# Nanobody mutations against a cAMP-binding domain

The target is the cAMP-binding domain of CRP or a regulatory subunit of cAMP-dependent protein kinases, from Alphaproteobacteria.

Target sequence: MAVPHNLALLLKANPFFAGLGDEAIEAIAVLCVSRHLDPGETLFLKGDPGDALYAVRRGQIRIATGSPSGKRLTLNLLGPGDVFGEVALLDGRPRTADAVAVEPTELYTVLRRDFFSLLERRPSVATRLIELLCERIRWMSSQIEERALLPLEARLAHRLVALSEDYGRDLHVSQEELAIFVGASRESVNRQLQNWRRRGWVELSRNCIRVLHPSHLYRSSDDSADTRDSV

Starting nanobody, numbered sequentially along the chain: QLQLVESGGGLVQAGGSLRLSCTASGSTIYMLWFRQGPGKEREFVASIGWSGGGTNYADSVKGRFTISRDNAKNTLYLQMNSLKSEDTAVYYCAANKNRGFSWSYVHWGKGTRVTVSS

The two are predicted to dock like this:
Amino acid sequence: MAVPHNLALLLKANPFFAGLGDEAIEAIAVLCVSRHLDPGETLFLKGDPGDALYAVRRGQIRIATGSPSGKRLTLNLLGPGDVFGEVALLDGRPRTADAVAVEPTELYTVLRRDFFSLLERRPSVATRLIELLCERIRWMSSQIEERALLPLEARLAHRLVALSEDYGRDLHVSQEELAIFVGASRESVNRQLQNWRRRGWVELSRNCIRVLHPSHLYRSSDDSADTRDSV
Amino acid sequence: QLQLVESGGGLVQAGGSLRLSCTASGSTIYMLWFRQGPGKEREFVASIGWSGGGTNYADSVKGRFTISRDNAKNTLYLQMNSLKSEDTAVYYCAANKNRGFSWSYVHWGKGTRVTVSS
Repeated sequence: MAVPHNLALLLKANPFFAGLGDEAIEAIAVLCVSRHLDPGETLFLKGDPGDALYAVRRGQIRIATGSPSGKRLTLNLLGPGDVFGEVALLDGRPRTADAVAVEPTELYTVLRRDFFSLLERRPSVATRLIELLCERIRWMSSQIEERALLPLEARLAHRLVALSEDYGRDLHVSQEELAIFVGASRESVNRQLQNWRRRGWVELSRNCIRVLHPSHLYRSSDDSADTRDSV
Repeated sequence: QLQLVESGGGLVQAGGSLRLSCTASGSTIYMLWFRQGPGKEREFVASIGWSGGGTNYADSVKGRFTISRDNAKNTLYLQMNSLKSEDTAVYYCAANKNRGFSWSYVHWGKGTRVTVSS
């Protein structure tokens, strides 16, 4: 059976696979099978076994988890070219979030058994994967360190801007959830949001934050970061 | 929205050198160079991780090209030495948009043209 050309091109355009080299990409492409999801269909839930890696061919997958308030927090929205499920696949631990199709979605699926069989046959692929994961860890550490030094205004602005770019300007997120994500009290987050509401940069309603002027939030986060760095 | 702007392309004689640059509007984990020659598919050239490690090169450019990055400037470089006519292509900068949960697909720059004359 010939390897699908579209899959190989999709894998080559993904930073995880591009770094593995063409031979490894083709070997992985041969292992994949297609899977279709209807809108609203669950691919996996938090706690499910990490038995597969997925690449989005078309459609969209929402990655989400529950909040202390009982509402779902969307962690990421994945589209064509995105690869996900790799952490649970590699360490064998349960999924850490839910994955749900939000529109008709087609995925390429690689089973854990087949992927690890490939790694056993081609140890250089495993070595390369380890190097790529180390770069992700180093980047994440740098981001945590950098953000720990920012004032609350900048941290909150960064979060709202990121969410609005992913999910649109009407954010269905609680102030409690935001407080957890930025490492602050709910009171402090509310005080900051009320400040921005008075300036007309956001609107606040029950369980919704509407970002009216993302450009002002961009400037607020950049100004705070620049000032911190210059100290 | 991640923005990538390439520069440094041009006309160069075979055996010569050229340095490409790509400035990103934000932090990225992986940055890559791809190229597309006349009548050919876009192909991988080189990649580099955030810390400067995890480099990889296409066999056709190993030993001649060096990828590097400057995270303070959010800038990716490609030093191309001992250029050959087959290196003629539009060179594309690429980087992932990363939220820490997945390997996002690459975002592409507009490309910069490199022409290697005999």

Every structure and outcome here is a computed prediction, not a laboratory measurement.

## 1. R99K

Predicted binding is improved by R99K. The binder's arginine forms salt bridges with target E165 and D166. The shorter lysine pairs with target D82 instead, keeps the packing against N76, and adds a backbone hydrogen bond to N76 and contact with L78. The positive charge may sit better here, and the mutation is carried forward.

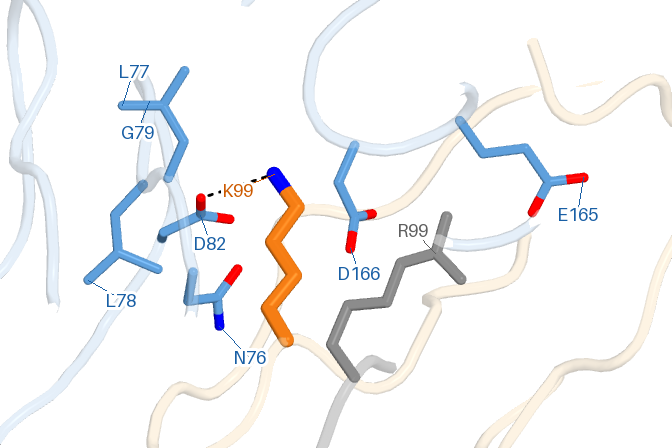
R99K, with the old side chain in gray, the new one in orange, and target residues including N76, L78, D82, E165 and D166 in blue. Each close-up shows one of several predicted models, with close polar atoms joined by dashes; only those that persist from model to model count as bonds in the text.

## 2. N96M

With N96M, the modelled interaction gets weaker. Both side chains rest on target P15, but binder K99 loses its salt bridge to target D82, and binder W103 loses its backbone hydrogen bonds to target N14 and V83. The longer, nonpolar methionine probably displaces the rest of its loop, so N96 stays.

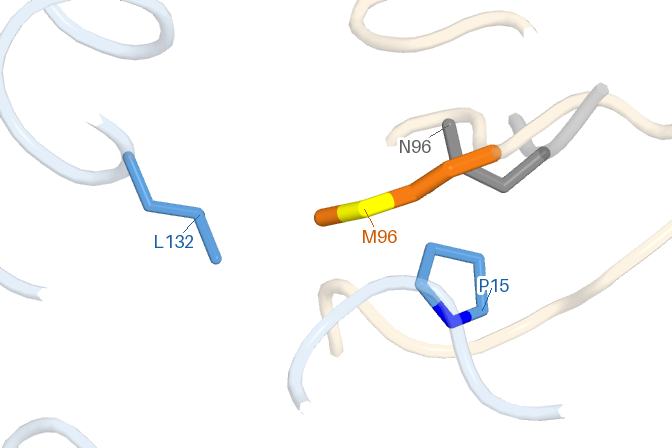
N96M beside target P15 and L132.

## 3. N56Y and W103F

Together, N56Y and W103F are expected to reduce affinity. Binder Y56 reaches target G21 and hydrogen-bonds to the backbone of D22 rather than G19. Binder W103 lies among target F16, V83, L129, L132 and L133 and hydrogen-bonds to E86, whereas the smaller phenylalanine only grazes E86. Emptying this largely hydrophobic pocket is the likelier cause, though neither mutation is tested alone. Both are dropped.

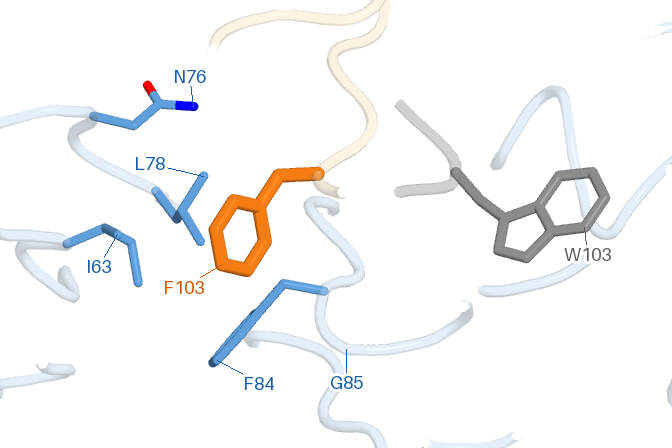
W103F near target I63, N76, L78 and F84, with the old binder laid onto the new pose.

## 4. K97Q

The modelled interface deteriorates with K97Q. The lysine forms a salt bridge with target E165, while neutral glutamine finds no lasting partner. The binder shifts, and its K99 lets go of the bonds to target N76 and D82. The charge seems to help hold this pose, and K97 is retained.

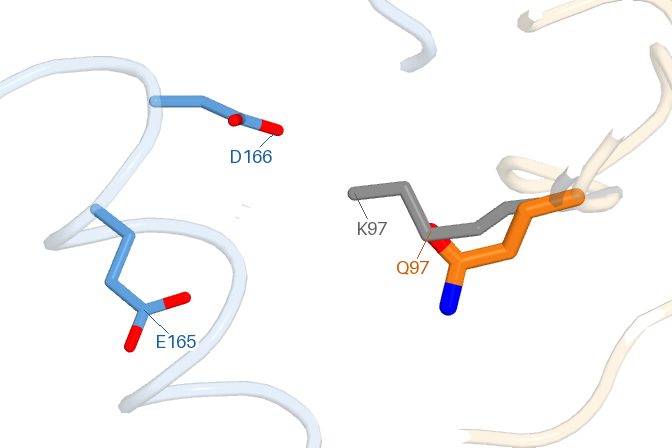
K97Q beside target E165 and D166.

## 5. Y30A, G53Y, N56S and N98Y

For the mutant combining Y30A, G53Y, N56S and N98Y, predicted binding is greatly reduced. It cannot be placed reliably, so only the old contacts offer clues. Binder Y30 packs against target P15 and L132, which alanine could hardly match, and binder N56 bonds to the backbone of target G19. The new tyrosines might also crowd target E135 and W139. No single mutation can be blamed, and none is kept.

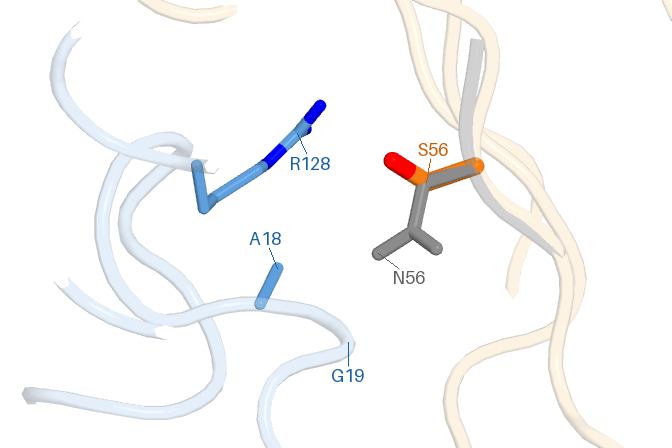
N56S near target A18, G19 and R128, with the mutant laid onto the earlier design's pose.

## 6. S47I and G49R

S47I with G49R makes the modelled interaction much weaker, leaving no dependable pose. Isoleucine lacks the hydroxyl through which binder S47 bonds to target R128. Arginine puts a long, charged chain where glycine just brushes target E135, and there may be no room for it despite the favorable charge. The pair is discarded.

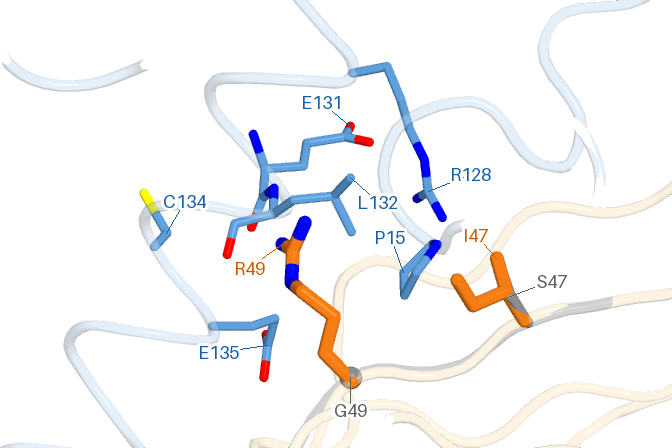
G49R and S47I near target R128, E131, L132 and E135, with the mutant laid onto the earlier design's pose.

## 7. L32W, W50Y, W103E and V106L

Combining L32W, W50Y, W103E and V106L is expected to reduce affinity sharply. The new contacts are too uncertain to read. W103E would bury a negative charge in the hydrophobic pocket, beside the target's acidic E86, which is a plausible cause. The other mutations could disturb packing around target A13, P15 and W139. The best design so far still carries only R99K.

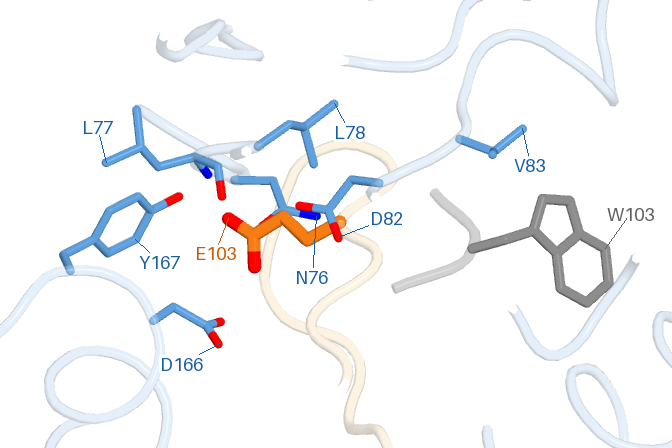
W103E near target N76, L78, D82 and V83, with the mutant laid onto the earlier design's pose.

## 8. Y105F

Predicted binding is reduced by Y105F. The tyrosine lies against target A13 and G81 and bonds through its backbone to D82; phenylalanine merely touches D82. Binder W103 and V106 also lose backbone bonds to target N14 and A13, respectively. This partly polar site may prefer a side chain with a polar tip, and the mutation is dropped.

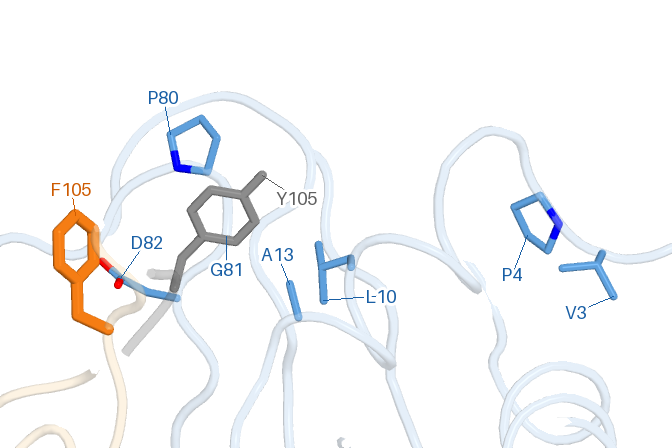
Y105F among target residues including A13, G81 and D82.

## 9. S104L and Y105K

The modelled interface improves with S104L and Y105K. Where serine makes little contact, binder L104 packs against target F16, F17, V83 and E86 and forms backbone bonds to N14 and V83. Binder K105 gives up the tyrosine's packing for a salt bridge with target D82, contact with L78 and a hydrogen bond to the L77 backbone.

The pose shifts: leucine takes over the pocket from binder W103, which moves to a patch around target I63, L75 and F84. Hydrophobic fit and charge pairing may both contribute, but their effects are not separated. Both mutations join R99K in the best design so far.

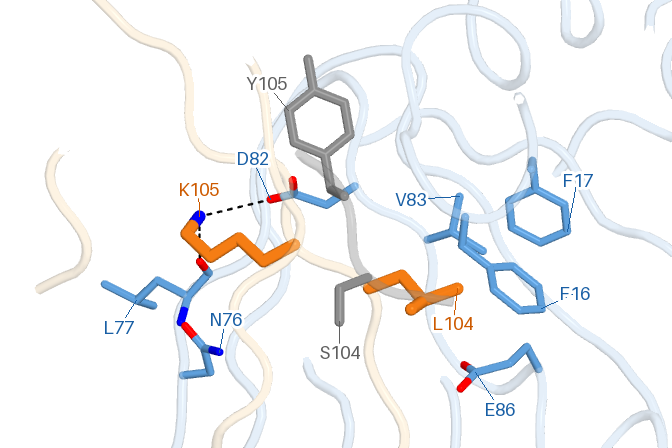
Y105K and S104L near target F16, F17, L77, D82 and V83, with the old binder laid onto the new pose.

## 10. K99V

K99V leaves predicted binding essentially unchanged. In the shifted pose, neither lysine nor valine holds a stable target contact, and target D82 now pairs with binder K105. That probably explains why the charge at 99 has become dispensable. The best design so far keeps K99.

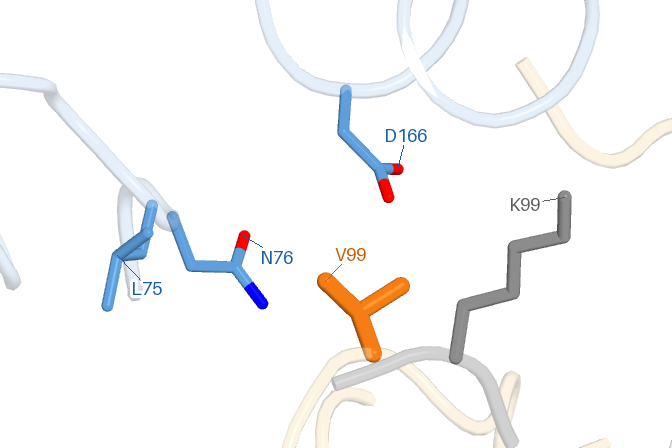
K99V with target L75, N76 and D166.

## 11. F101L

With F101L, the modelled interaction gets much weaker. Leucine touches target L75, whereas phenylalanine has no consistent partner. Elsewhere, binder L32, S47 and N96 lose contacts with target A13, A18 and N14, respectively. The local contacts do not explain so large a drop, and the mutant is set aside.

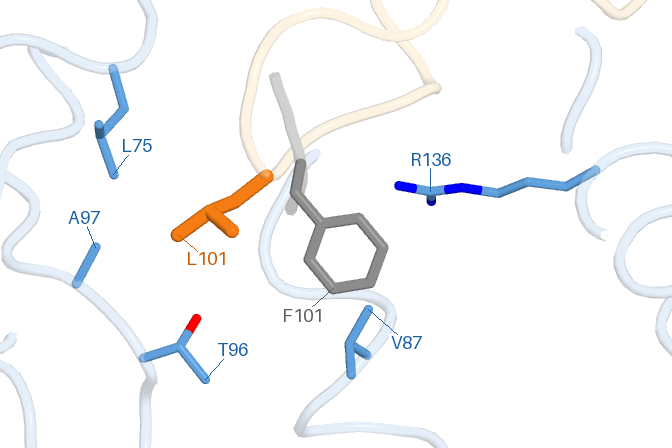
F101L with target L75, V87, T96, A97 and R136.

## 12. K97N, K99V, F101L and W103G

The combination of K97N, K99V, F101L and W103G is expected to enhance affinity. Binder N97 and V99 only skim target W139 and R136, binder L101 now rests on target V87, and glycine gives up most of the tryptophan's packing. Binder S27, Y30 and G54 gain hydrogen bonds to target Q143, R136 and E131, respectively.

Alone, K99V is neutral and F101L strongly unfavorable, so context evidently matters. Glycine may free the loop to seat the leucine differently, but no mutant isolates that effect. All four mutations are carried forward.

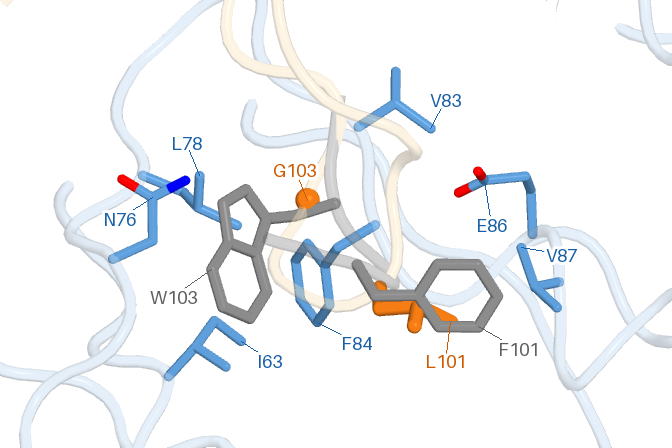
W103G and F101L with target residues including N76, L78, F84 and V87.

## 13. G49V and G54R

Predicted binding stays about the same with G49V and G54R. Valine adds packing against target E135. Arginine replaces a backbone bond to target E131 with a salt bridge, but sits near the like charge of target R128, and binder G53 loses its backbone bond to target E135. Gains and losses appear to cancel, and the glycines stay.

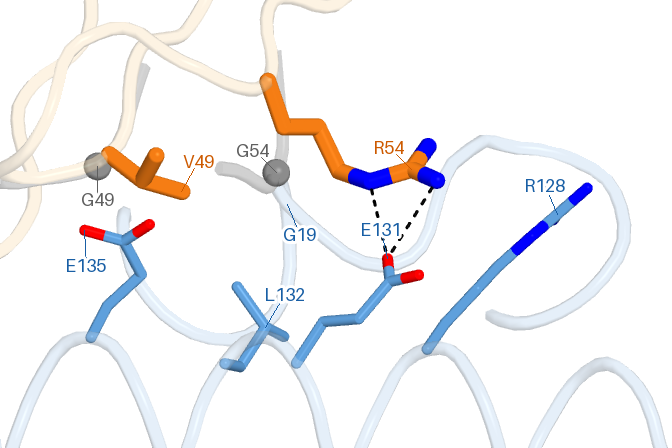
G54R and G49V near target R128, E131 and E135.

## 14. Y30L

The modelled interface deteriorates markedly with Y30L. Leucine still contacts target P15, F16 and L132, but cannot make the tyrosine's hydrogen bonds to R136 and the L132 backbone. Binder G53 and G54 also lose backbone bonds to target E135 and E131. Hydrophobic packing alone seems insufficient here, so Y30 remains.

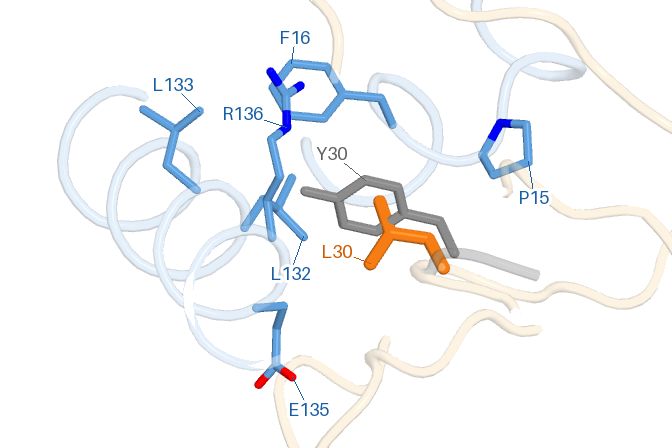
Y30L among target P15, F16, L132, E135 and R136.

## The best design

Mutant 12 is the best overall, with a confidently modelled interface and predicted binding far better than at the start. It differs from the starting nanobody by K97N, R99V, F101L, W103G, S104L and Y105K.

Final sequence: QLQLVESGGGLVQAGGSLRLSCTASGSTIYMLWFRQGPGKEREFVASIGWSGGGTNYADSVKGRFTISRDNAKNTLYLQMNSLKSEDTAVYYCAANNNVGLSGLKVHWGKGTRVTVSS

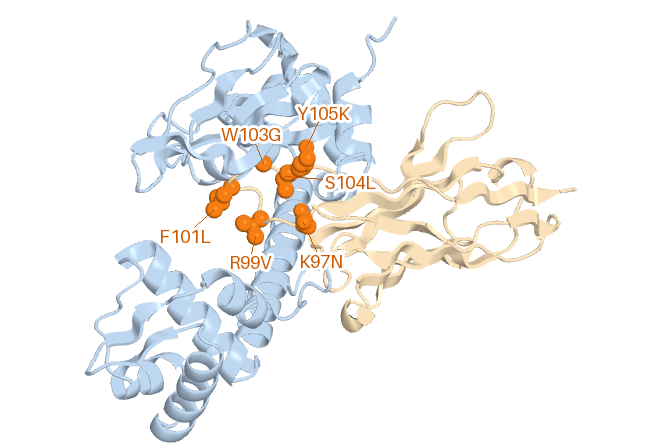
The final complex, with the target in pale blue, the binder in pale orange, and side chains that differ from the start as orange spheres.

## What this target wants from a binder

The predictions favor a hydrophobic side chain in the pocket by target F16 and V83, with backbone bonds to N14 and V83. Binder L104 fills this role in the final pose, as W103 does earlier. They also favor a lysine paired with target D82, finally supplied by binder position 105.

Along the target helix from E131 to Q143, the favored design keeps tyrosine at 30 for both packing and hydrogen bonding, hydrophobic I29 and W50 against target W139, and small residues at 51 to 54 whose backbones bond to target E131 and E135.

The predictions argue against leucine at 30, methionine at 96 and phenylalanine at 105. Combined mutants suggest, less firmly, avoiding an empty or charged pocket and bulky residues at 47 and 49 together. Choices at binder positions 97 to 103 depend on the pose and on their neighbors, so that loop is best judged as a whole.